# Mutating a minibinder against a NusB/RsmB/TIM44 domain-containing protein

The target is the NusB/RsmB/TIM44 domain-containing protein from Streptococcus mitis.

Target sequence: MVTKVETARSLALAVLEDVFITQAYSNIALNKHLKESQLSTADKSLVTELVYGTVARKLTLEWYLSHFIEDRDQLDSWLYVLLLMSAYQLRYLDKIPDHAVVNEAVELAKVRKKGSEKLVNAVLRRILREGWPDIASIKRKTSVIPLPILSQFG

Starting binder: MKDFEFELEEKAPSGSSDPLEQLKAQIKNVKKLLKEYKKSKSEKVKKKIKQLIFELENFAQELNDENLKEYVKYFKKELKKIQ

In silico complex, binder last:
């Protein structure tokens, strides 16, 4: 069995799993993993960008992914986190080529669970083919959320 | 309160990943954690609240949604009162 090599994306995924799955705090999980890492300064900066960017955009990324994933509950949790991180890169990091994002995501999925990379490839390539859903379309739905209740906190 | 829940229940059912339900769950979770922090004063709970508020804030900014921006202001104010 070939030992996987630590990369910026493999480390960022591990941190994001801690944050999203085990409810770790993003700054604590990130610092712990970075202390033990042998990644270059540039790669550690990329880890930091991926972790904080994905966390900051979580609700937006979940909304985007909901158009391409029919039943999130049937996905392994790590796979969903991988898709969130990959969607972040495709949407917000325009200096990274799309094919590099997809290739890295496929390789990470293969290492975790053979066969899972087919779904990752299909979802990410579909996003690239169809484009991002218009975030403004949700605006009408949020108008039914009432203003904060003031009586108790006045 | 009842009107709020009634209105949201009338939305057409979606698949597994309804974005509006995820947003409502986030708001509900912040309210729950604020109550827990008031009792426990746990630094872990405070940091989680800050993270969830930050996520809401970024989402509200991307939508440019006044109601969500008011929720963010409200939550920041509530957290500051307890600290």
């Amino acid at each position: 069995m070939v030992t996987k090599v630590e990369t910026a994306r493999s480390l960022a995924l591990a941190v994001l799993e801690d944050v999203f799955i085990t409810q770790a705090y993003s700054n604590i999980a990130l610092n712990k993993h970075l202390k033990e890492s042998q990644l270059s300064t540039a790669d550690k900066s990329l880890v930091t960008e991926l972790v904080y960017g994905t966390v900051a955009r979580k609700l937006t990324l979940e909304w985007y992914l909901s158009h391409f994933i029919e039943d999130r509950d049937q996905l392994d949790s790590w796979l969903y986190v991988l898709l969130l991180m990959s969607a972040y890169q495709l949407r917000y990091l325009d200096k990274i080529p799309d094919h590099a994002v997809v290739n890295e995501a496929v390789e990470l999925a293969k290492v975790r669970k053979k066969g899972s990379e087919k779904l990752v490839n299909a979802v990410l390539r579909r996003i690239l083919r169809e484009g991002w859903p218009d975030i403004a379309s949700i605006k009408r739905k949020t108008s039914v959320i009432p203003l904060p209740i003031l009586s108790q906190f006045g | 309160m009842k009107d709020f829940e009634f209105e949201l229940e009338e939305k057409a059912p979606s698949g597994s990943s309804d974005p509006l339900e995820q947003l409502k769950a986030q708001i509900k979770n912040v309210k729950k954690l604020l109550k827990e922090y008031k009792k426990s004063k746990s630094e872990k709970v405070k940091k989680k609240i800050k993270q969830l508020i930050f996520e809401l804030e970024n989402f509200a900014q991307e939508l440019n949604d006044e109601n969500l921006k008011e929720y963010v202001k409200y939550f920041k104010k509530e957290l500051k009162k307890i600290q």

Every structure and change in binding described here is a computer prediction, with nothing measured in the lab.

1. How would you rate the binder mutation A12->Q for predicted affinity: positive, negative or null? Result: Null, most likely. Position 12 lies in a binder loop, where neither alanine nor the longer, polar glutamine keeps hold of the target. Binder L20 loses its contact with target K141 at no apparent cost. We keep the starting design.

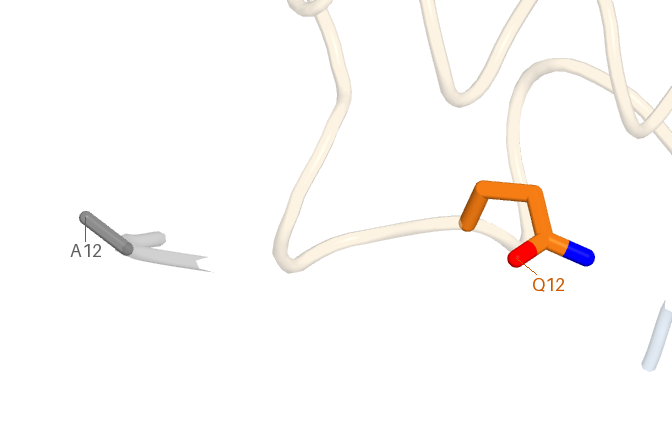
A12->Q, with the old side chain gray and the new one orange; target residues, blue in close-ups, are too distant to appear here. Each close-up shows one of several predicted models, with close polar atoms joined by dashes; the text counts only contacts that most of the models share.

2. Would K47->E, E62->Y and N64->V together be a step backward for this binder? Result: Yes, predicted binding worsens greatly. Beforehand, in the binder's second helix, K47 rests on target Y25, while E62 forms a salt bridge with target R57, touches T60 and hydrogen-bonds to Y92. Binder loop residue N64 grazes target K139. The variant cannot be placed reliably, so its contacts are unknown. Disrupting the glutamate's polar network is a plausible cause, but any of the mutations could contribute. All are dropped.

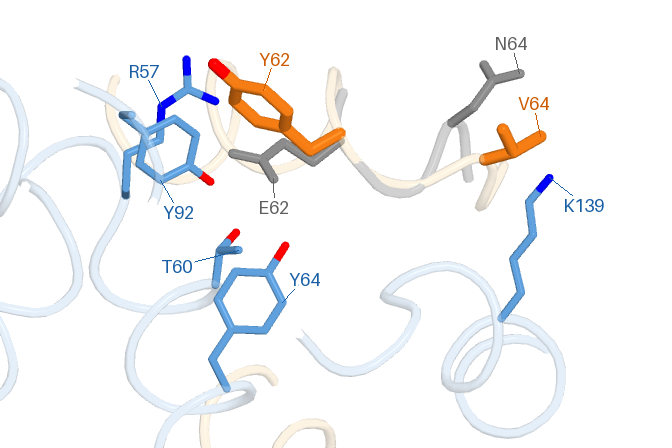
E62->Y and N64->V, with target R57, T60, Y64, Y92 and K139.

3. Is K47->N a neutral change as far as predicted binding goes? Result: Yes, neutral. The shorter, uncharged asparagine lies against target Y25 as lysine did, suggesting that this contact needs no positive charge. The binder shifts, bringing its K48 against target Q23 and its F54 against target V55, without a net benefit. The starting design stays.

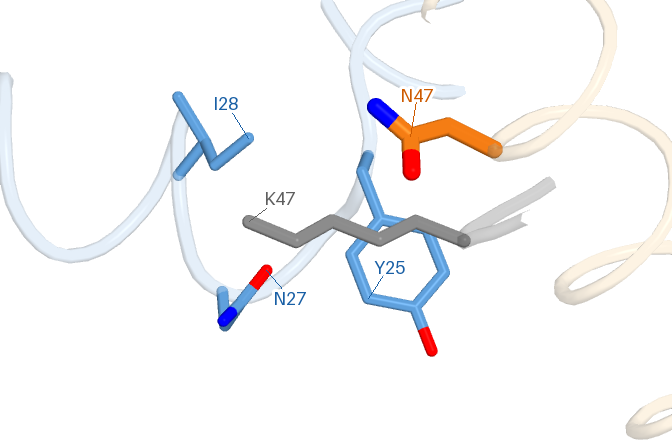
K47->N, with target Y25, N27 and I28.

4. Is F4->M positive, negative or null for predicted affinity? Result: Null, most likely. An aromatic ring gives way to a flexible hydrophobic chain in the loop near the binder's N-terminus. Neither makes lasting contact with the target, which probably explains the indifference. We keep F4.

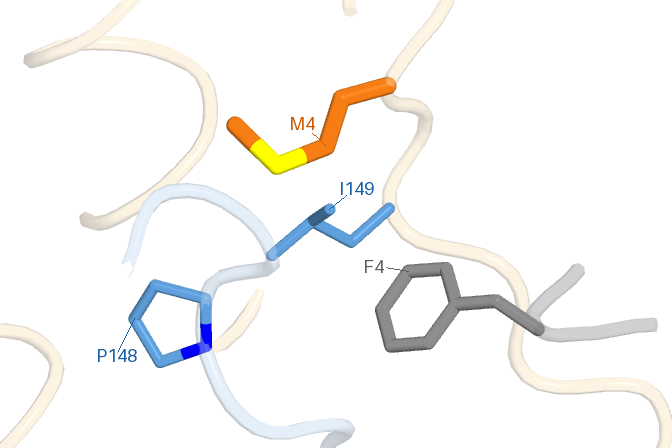
F4->M, with target P148 and I149.

5. Would K31->E, E55->Q and N58->Q set this binder back? Result: No, they are a step forward in predicted binding. In the second helix, binder E55 lay against target V55 and K58; Q55 now hydrogen-bonds to the backbone of target V55 and touches A56. An amide can donate a hydrogen bond where a charged carboxylate cannot, which may suit this site. Binder position 58 stays on target A56, and position 31, in the first helix, has no stable partner before or after. As the binder moves, its L20 leaves target K141 and I145, and its D65 loses a hydrogen bond to target T142. No mutation can be credited alone, and all three enter the best design so far.

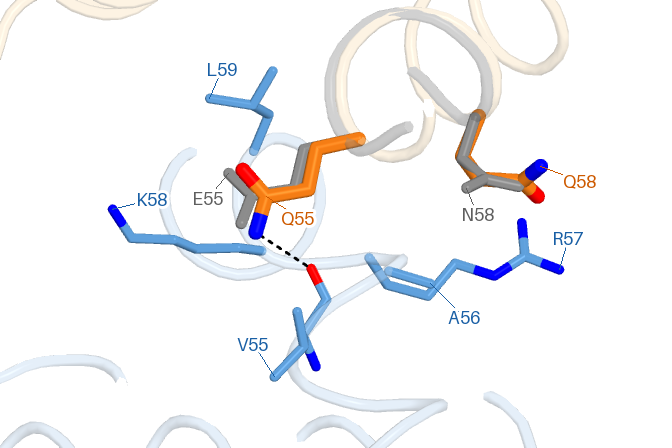
E55->Q and N58->Q, with target V55, A56, R57, K58 and L59.

6. Is N67->E neutral for modelled binding? Result: Yes, it is about level with the best design so far. In the binder's third helix, asparagine only brushes target I145, and glutamate only brushes V144 and I145. So marginal a contact probably gives the new charge little to act on. N67 stays.

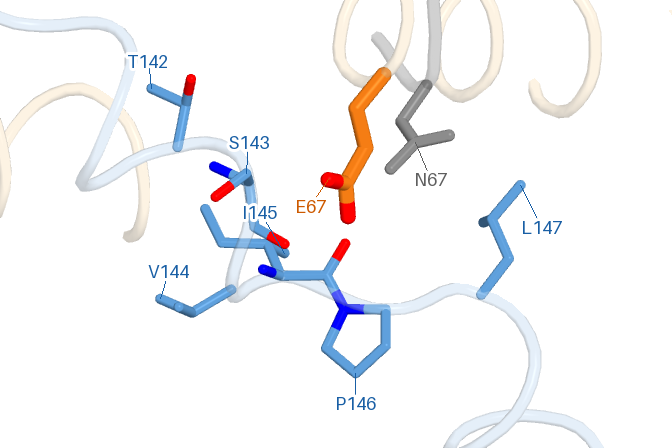
N67->E, with target residues T142 through L147.

7. How would you rate K47->N with L63->V for predicted affinity: positive, negative or null? Result: Positive, most likely. Binder K47 was by now just skimming target N27, whereas N47 settles against Y25. At the end of the binder's second helix, V63 keeps leucine's contacts with target I135 and I138 and adds K139. The binder shifts, returning its L20 to target K141 and I145 and pressing its E62 against target R57. Since K47->N was neutral in step 3, the smaller valine may be what helps, although that test used a different background. Both mutations are carried forward.

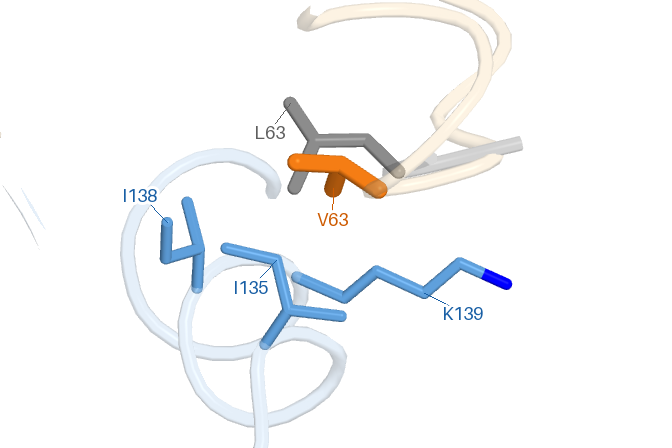
L63->V, with target I135, I138 and K139.

8. Would P19->H, Q55->Y and Q58->F be a step backward? Result: Yes, computed binding worsens. In the binder's first helix, H19 keeps proline's contact with target W63 and adds a hydrogen bond to S66. Binder Y55 lies on target V55, K58 and L59 but lacks glutamine's hydrogen bond to the V55 backbone, while binder F58 stays on target A56. Elsewhere, binder N47 gains a hydrogen bond to target Y25, and binder E62 loses its salt bridge to target R57. Bulky rings may suit this stretch less well than amides, though the mutations are not separated. None is kept.

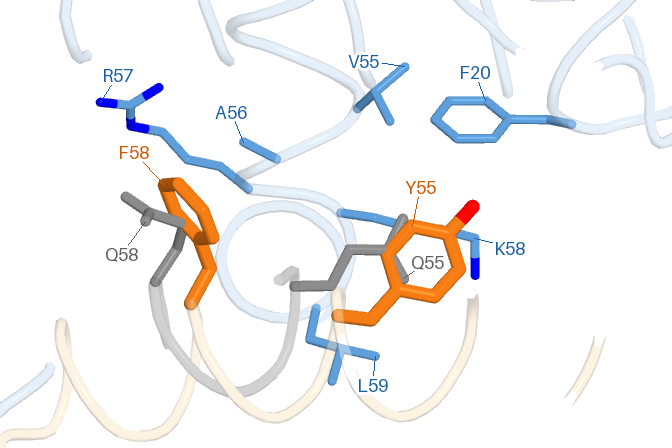
Q55->Y and Q58->F, with target F20 and V55 through L59.

9. Are F4->Y, F6->K and L20->E neutral as far as predicted binding goes? Result: Yes, neutral as a set. Binder loop position 4 remains without a steady partner, and position 6 gives up a faint touch on target F20 and V81. In the first helix, binder E20 retains leucine's contact with target I145 but not K141, so leucine appears dispensable here. The best design so far is unchanged.

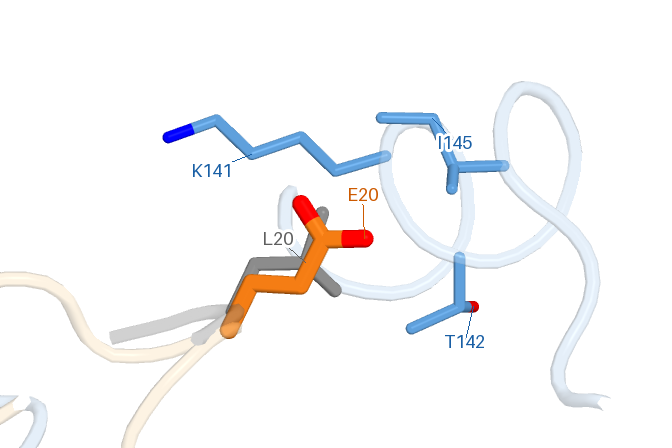
L20->E, with target K141, T142 and I145.

10. Are F4->Y, G15->R and F59->V together positive, negative or null for predicted affinity? Result: Negative, most likely, and by a wide margin. Binder loop residues F4 and G15 had no sustained target contact, but F59, in the second helix, spanned target L59, T60 and I138. No dependable bound arrangement emerges for the variant. Valine is probably too small to cover that largely hydrophobic patch, although the new arginine could also matter. We discard the set.

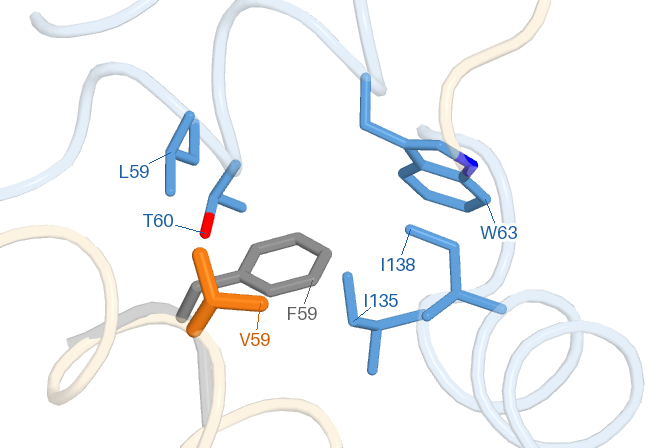
F59->V, with target L59, T60, W63, I135 and I138.

11. Would P19->T with V63->Q move the binder backward? Result: Yes, binding is predicted to be far worse. Binder T19 touches target W63 as proline did. Binder Q63, however, keeps only target I138, losing valine's contacts with I135 and K139. The binder shifts, and its L20 and Q26 part from target K141 and L59, respectively. A polar amide beside isoleucines is a likely mismatch, but losing the proline may contribute too. Neither mutation is kept.

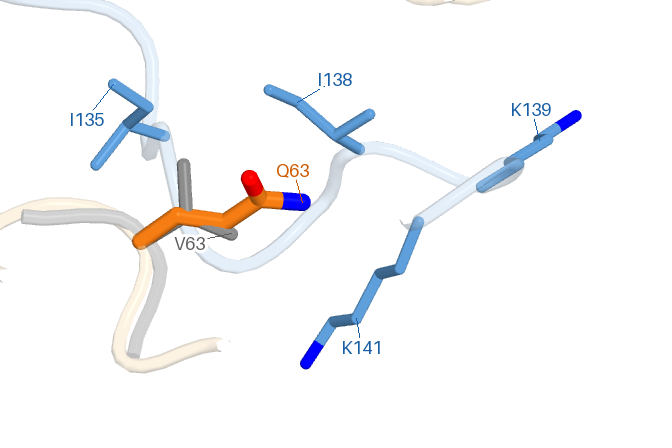
V63->Q, with target I135, I138, K139 and K141.

12. Is the combination of E31->R, N47->W and E62->Q neutral for binding? Result: No, it is predicted to be detrimental. Binder R31 finds a new contact with target F153, and binder W47 takes asparagine's place on target Y25. Binder Q62 hydrogen-bonds to target T60 and Y92 but lacks glutamate's salt bridge to R57. Meanwhile, binder P19 reaches target S66, and binder L20 leaves target K141. The lost charge or the tryptophan's bulk could be responsible; the contacts do not settle it. We set all three aside.

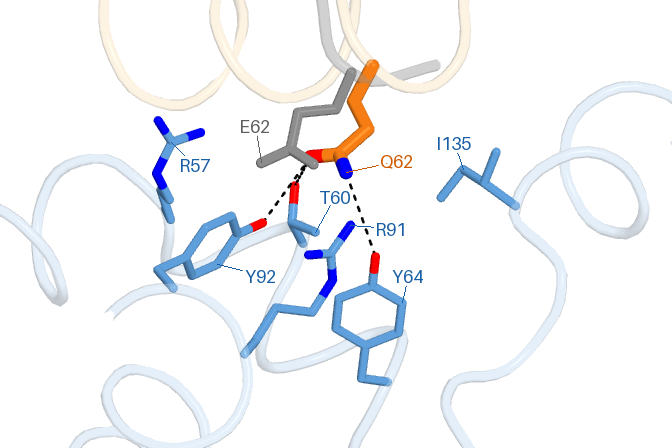
E62->Q, with target R57, T60, Y64, R91, Y92 and I135.

13. How would you rate F54->L for expected affinity: positive, negative or null? Result: Positive, most likely. Both side chains meet target A56 from the binder's second helix, but the neighbours rearrange. Binder Q58 now touches target R57 and hydrogen-bonds to T60, while binder E62 moves against target I135. The smaller leucine plausibly lets the helix seat better. Notice that binder E62 loses its salt bridge to target R57, so that pairing is apparently not essential. L54 joins the best design so far.

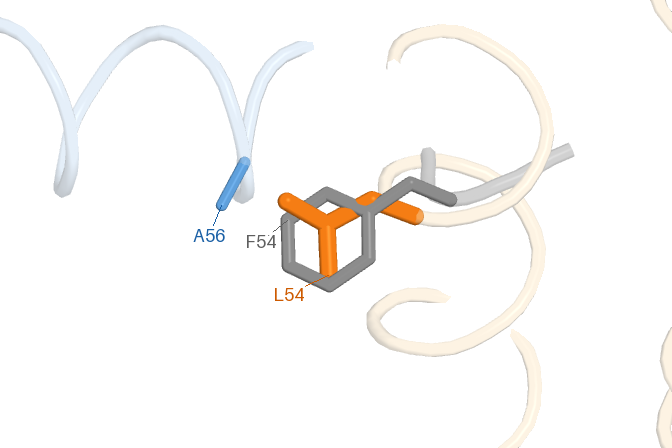
F54->L, with target A56.

14. Would Q22->F with N67->E be a step backward? Result: No, the prediction is more like standing still. In the first helix, binder Q22 hardly reached target E62 and R72, whereas F22 lies against target L59, E62 and W63. Binder N67 had come to hydrogen-bond to the backbone of target S143 and touch L147; E67 only skirts that region. Among other changes, binder K44 releases target Y25 as binder N47 gains a hydrogen bond to it. Gains and losses may cancel, and neither mutation is adopted.

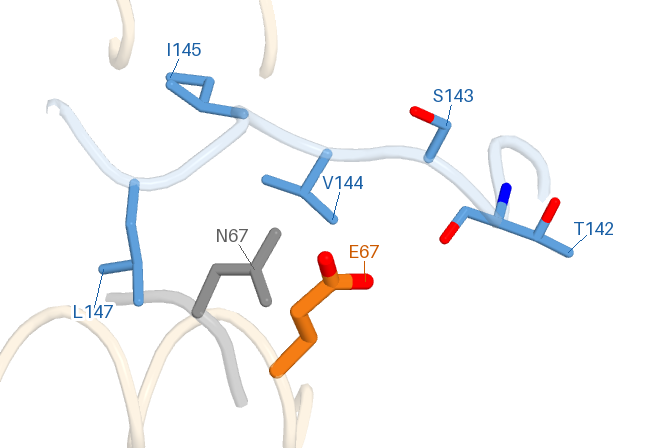
N67->E, with target T142, S143, V144, I145 and L147.

15. Is E62->I a neutral change as far as binding goes? Result: No, it is computed to be detrimental. Isoleucine preserves the binder's contacts with target T60 and I135 but cannot make glutamate's hydrogen bond to target Y92. Binder F59 and V63 also slip off target I135 and K139, respectively, although the third helix gains contacts. The missing hydrogen bond and disturbed packing probably outweigh those gains. We keep E62.

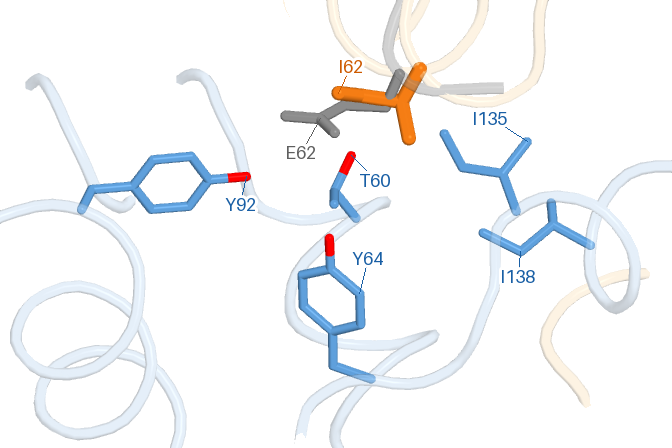
E62->I, with target T60, Y64, Y92, I135 and I138.

16. Is L23->I with Q26->L positive, negative or null for predicted affinity? Result: Negative, most likely. Both positions in the binder's first helix keep their partners, 23 on target I145 and 26 on target L59. Around them, binder L20, I27 and Q55 lose contact with target K141, I145 and L59, respectively. Binder E62 gains packing against target Y92, and binder N67 a hydrogen bond to the target I145 backbone. The altered side-chain shapes may unsettle their neighbours, but we cannot tell which mutation matters. Both are dropped.

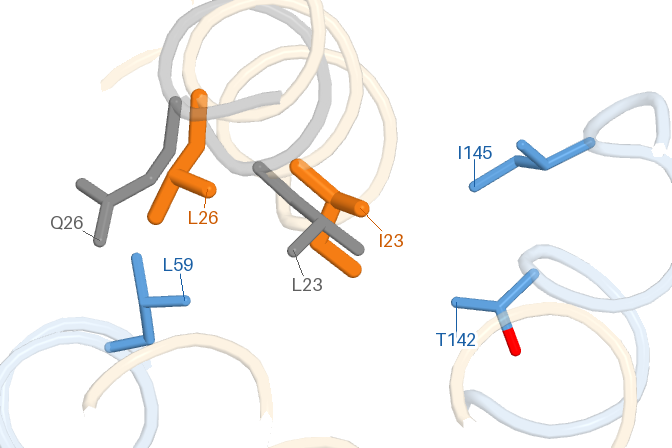
L23->I and Q26->L, with target L59, T142 and I145.

The best design overall comes from step 13 and carries K31->E, K47->N, F54->L, E55->Q, N58->Q and L63->V. It is predicted to bind far better than the starting design, and its interface is modelled with confidence.

Final binder: MKDFEFELEEKAPSGSSDPLEQLKAQIKNVEKLLKEYKKSKSEKVKNKIKQLILQLEQFAQEVNDENLKEYVKYFKKELKKIQ

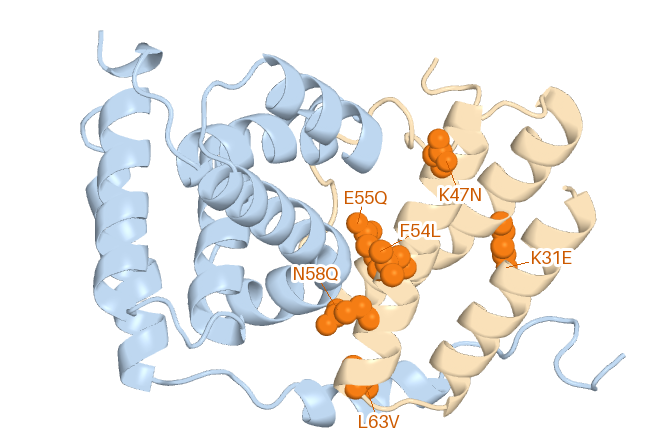
The whole final complex, with the target pale blue, the binder pale orange and the side chains that differ from the start as orange spheres.

So what does this target want from a binder? The predictions favor a second helix laid along target V55 to T60 and reaching I135 and I138. For packing, they favor leucine over phenylalanine at binder position 54, a large hydrophobic ring at 59 and a compact valine at 63. Between these, they favor hydrogen-bonding side chains: binder Q55 for the target V55 backbone, binder Q58 for target T60 and binder E62 for target Y92. Of these preferences, only those at 54 and 62 rest on single mutations.

Around that core, the favored design sets its K44, N47 and K48 against target Y25, its first helix against target L59, W63 and I145, and its Y71 along the target loop from I145 to P148.

The predictions argue against replacing binder E62 with isoleucine. Less certainly, because the mutations came in groups, they disfavor tyrosine or glutamine there, a small residue at 59, a polar one at 63, aromatic rings at 55 and 58, and I23 paired with L26. They offer little reward for changing binder loop positions 4 and 12, which have no steady hold on the target.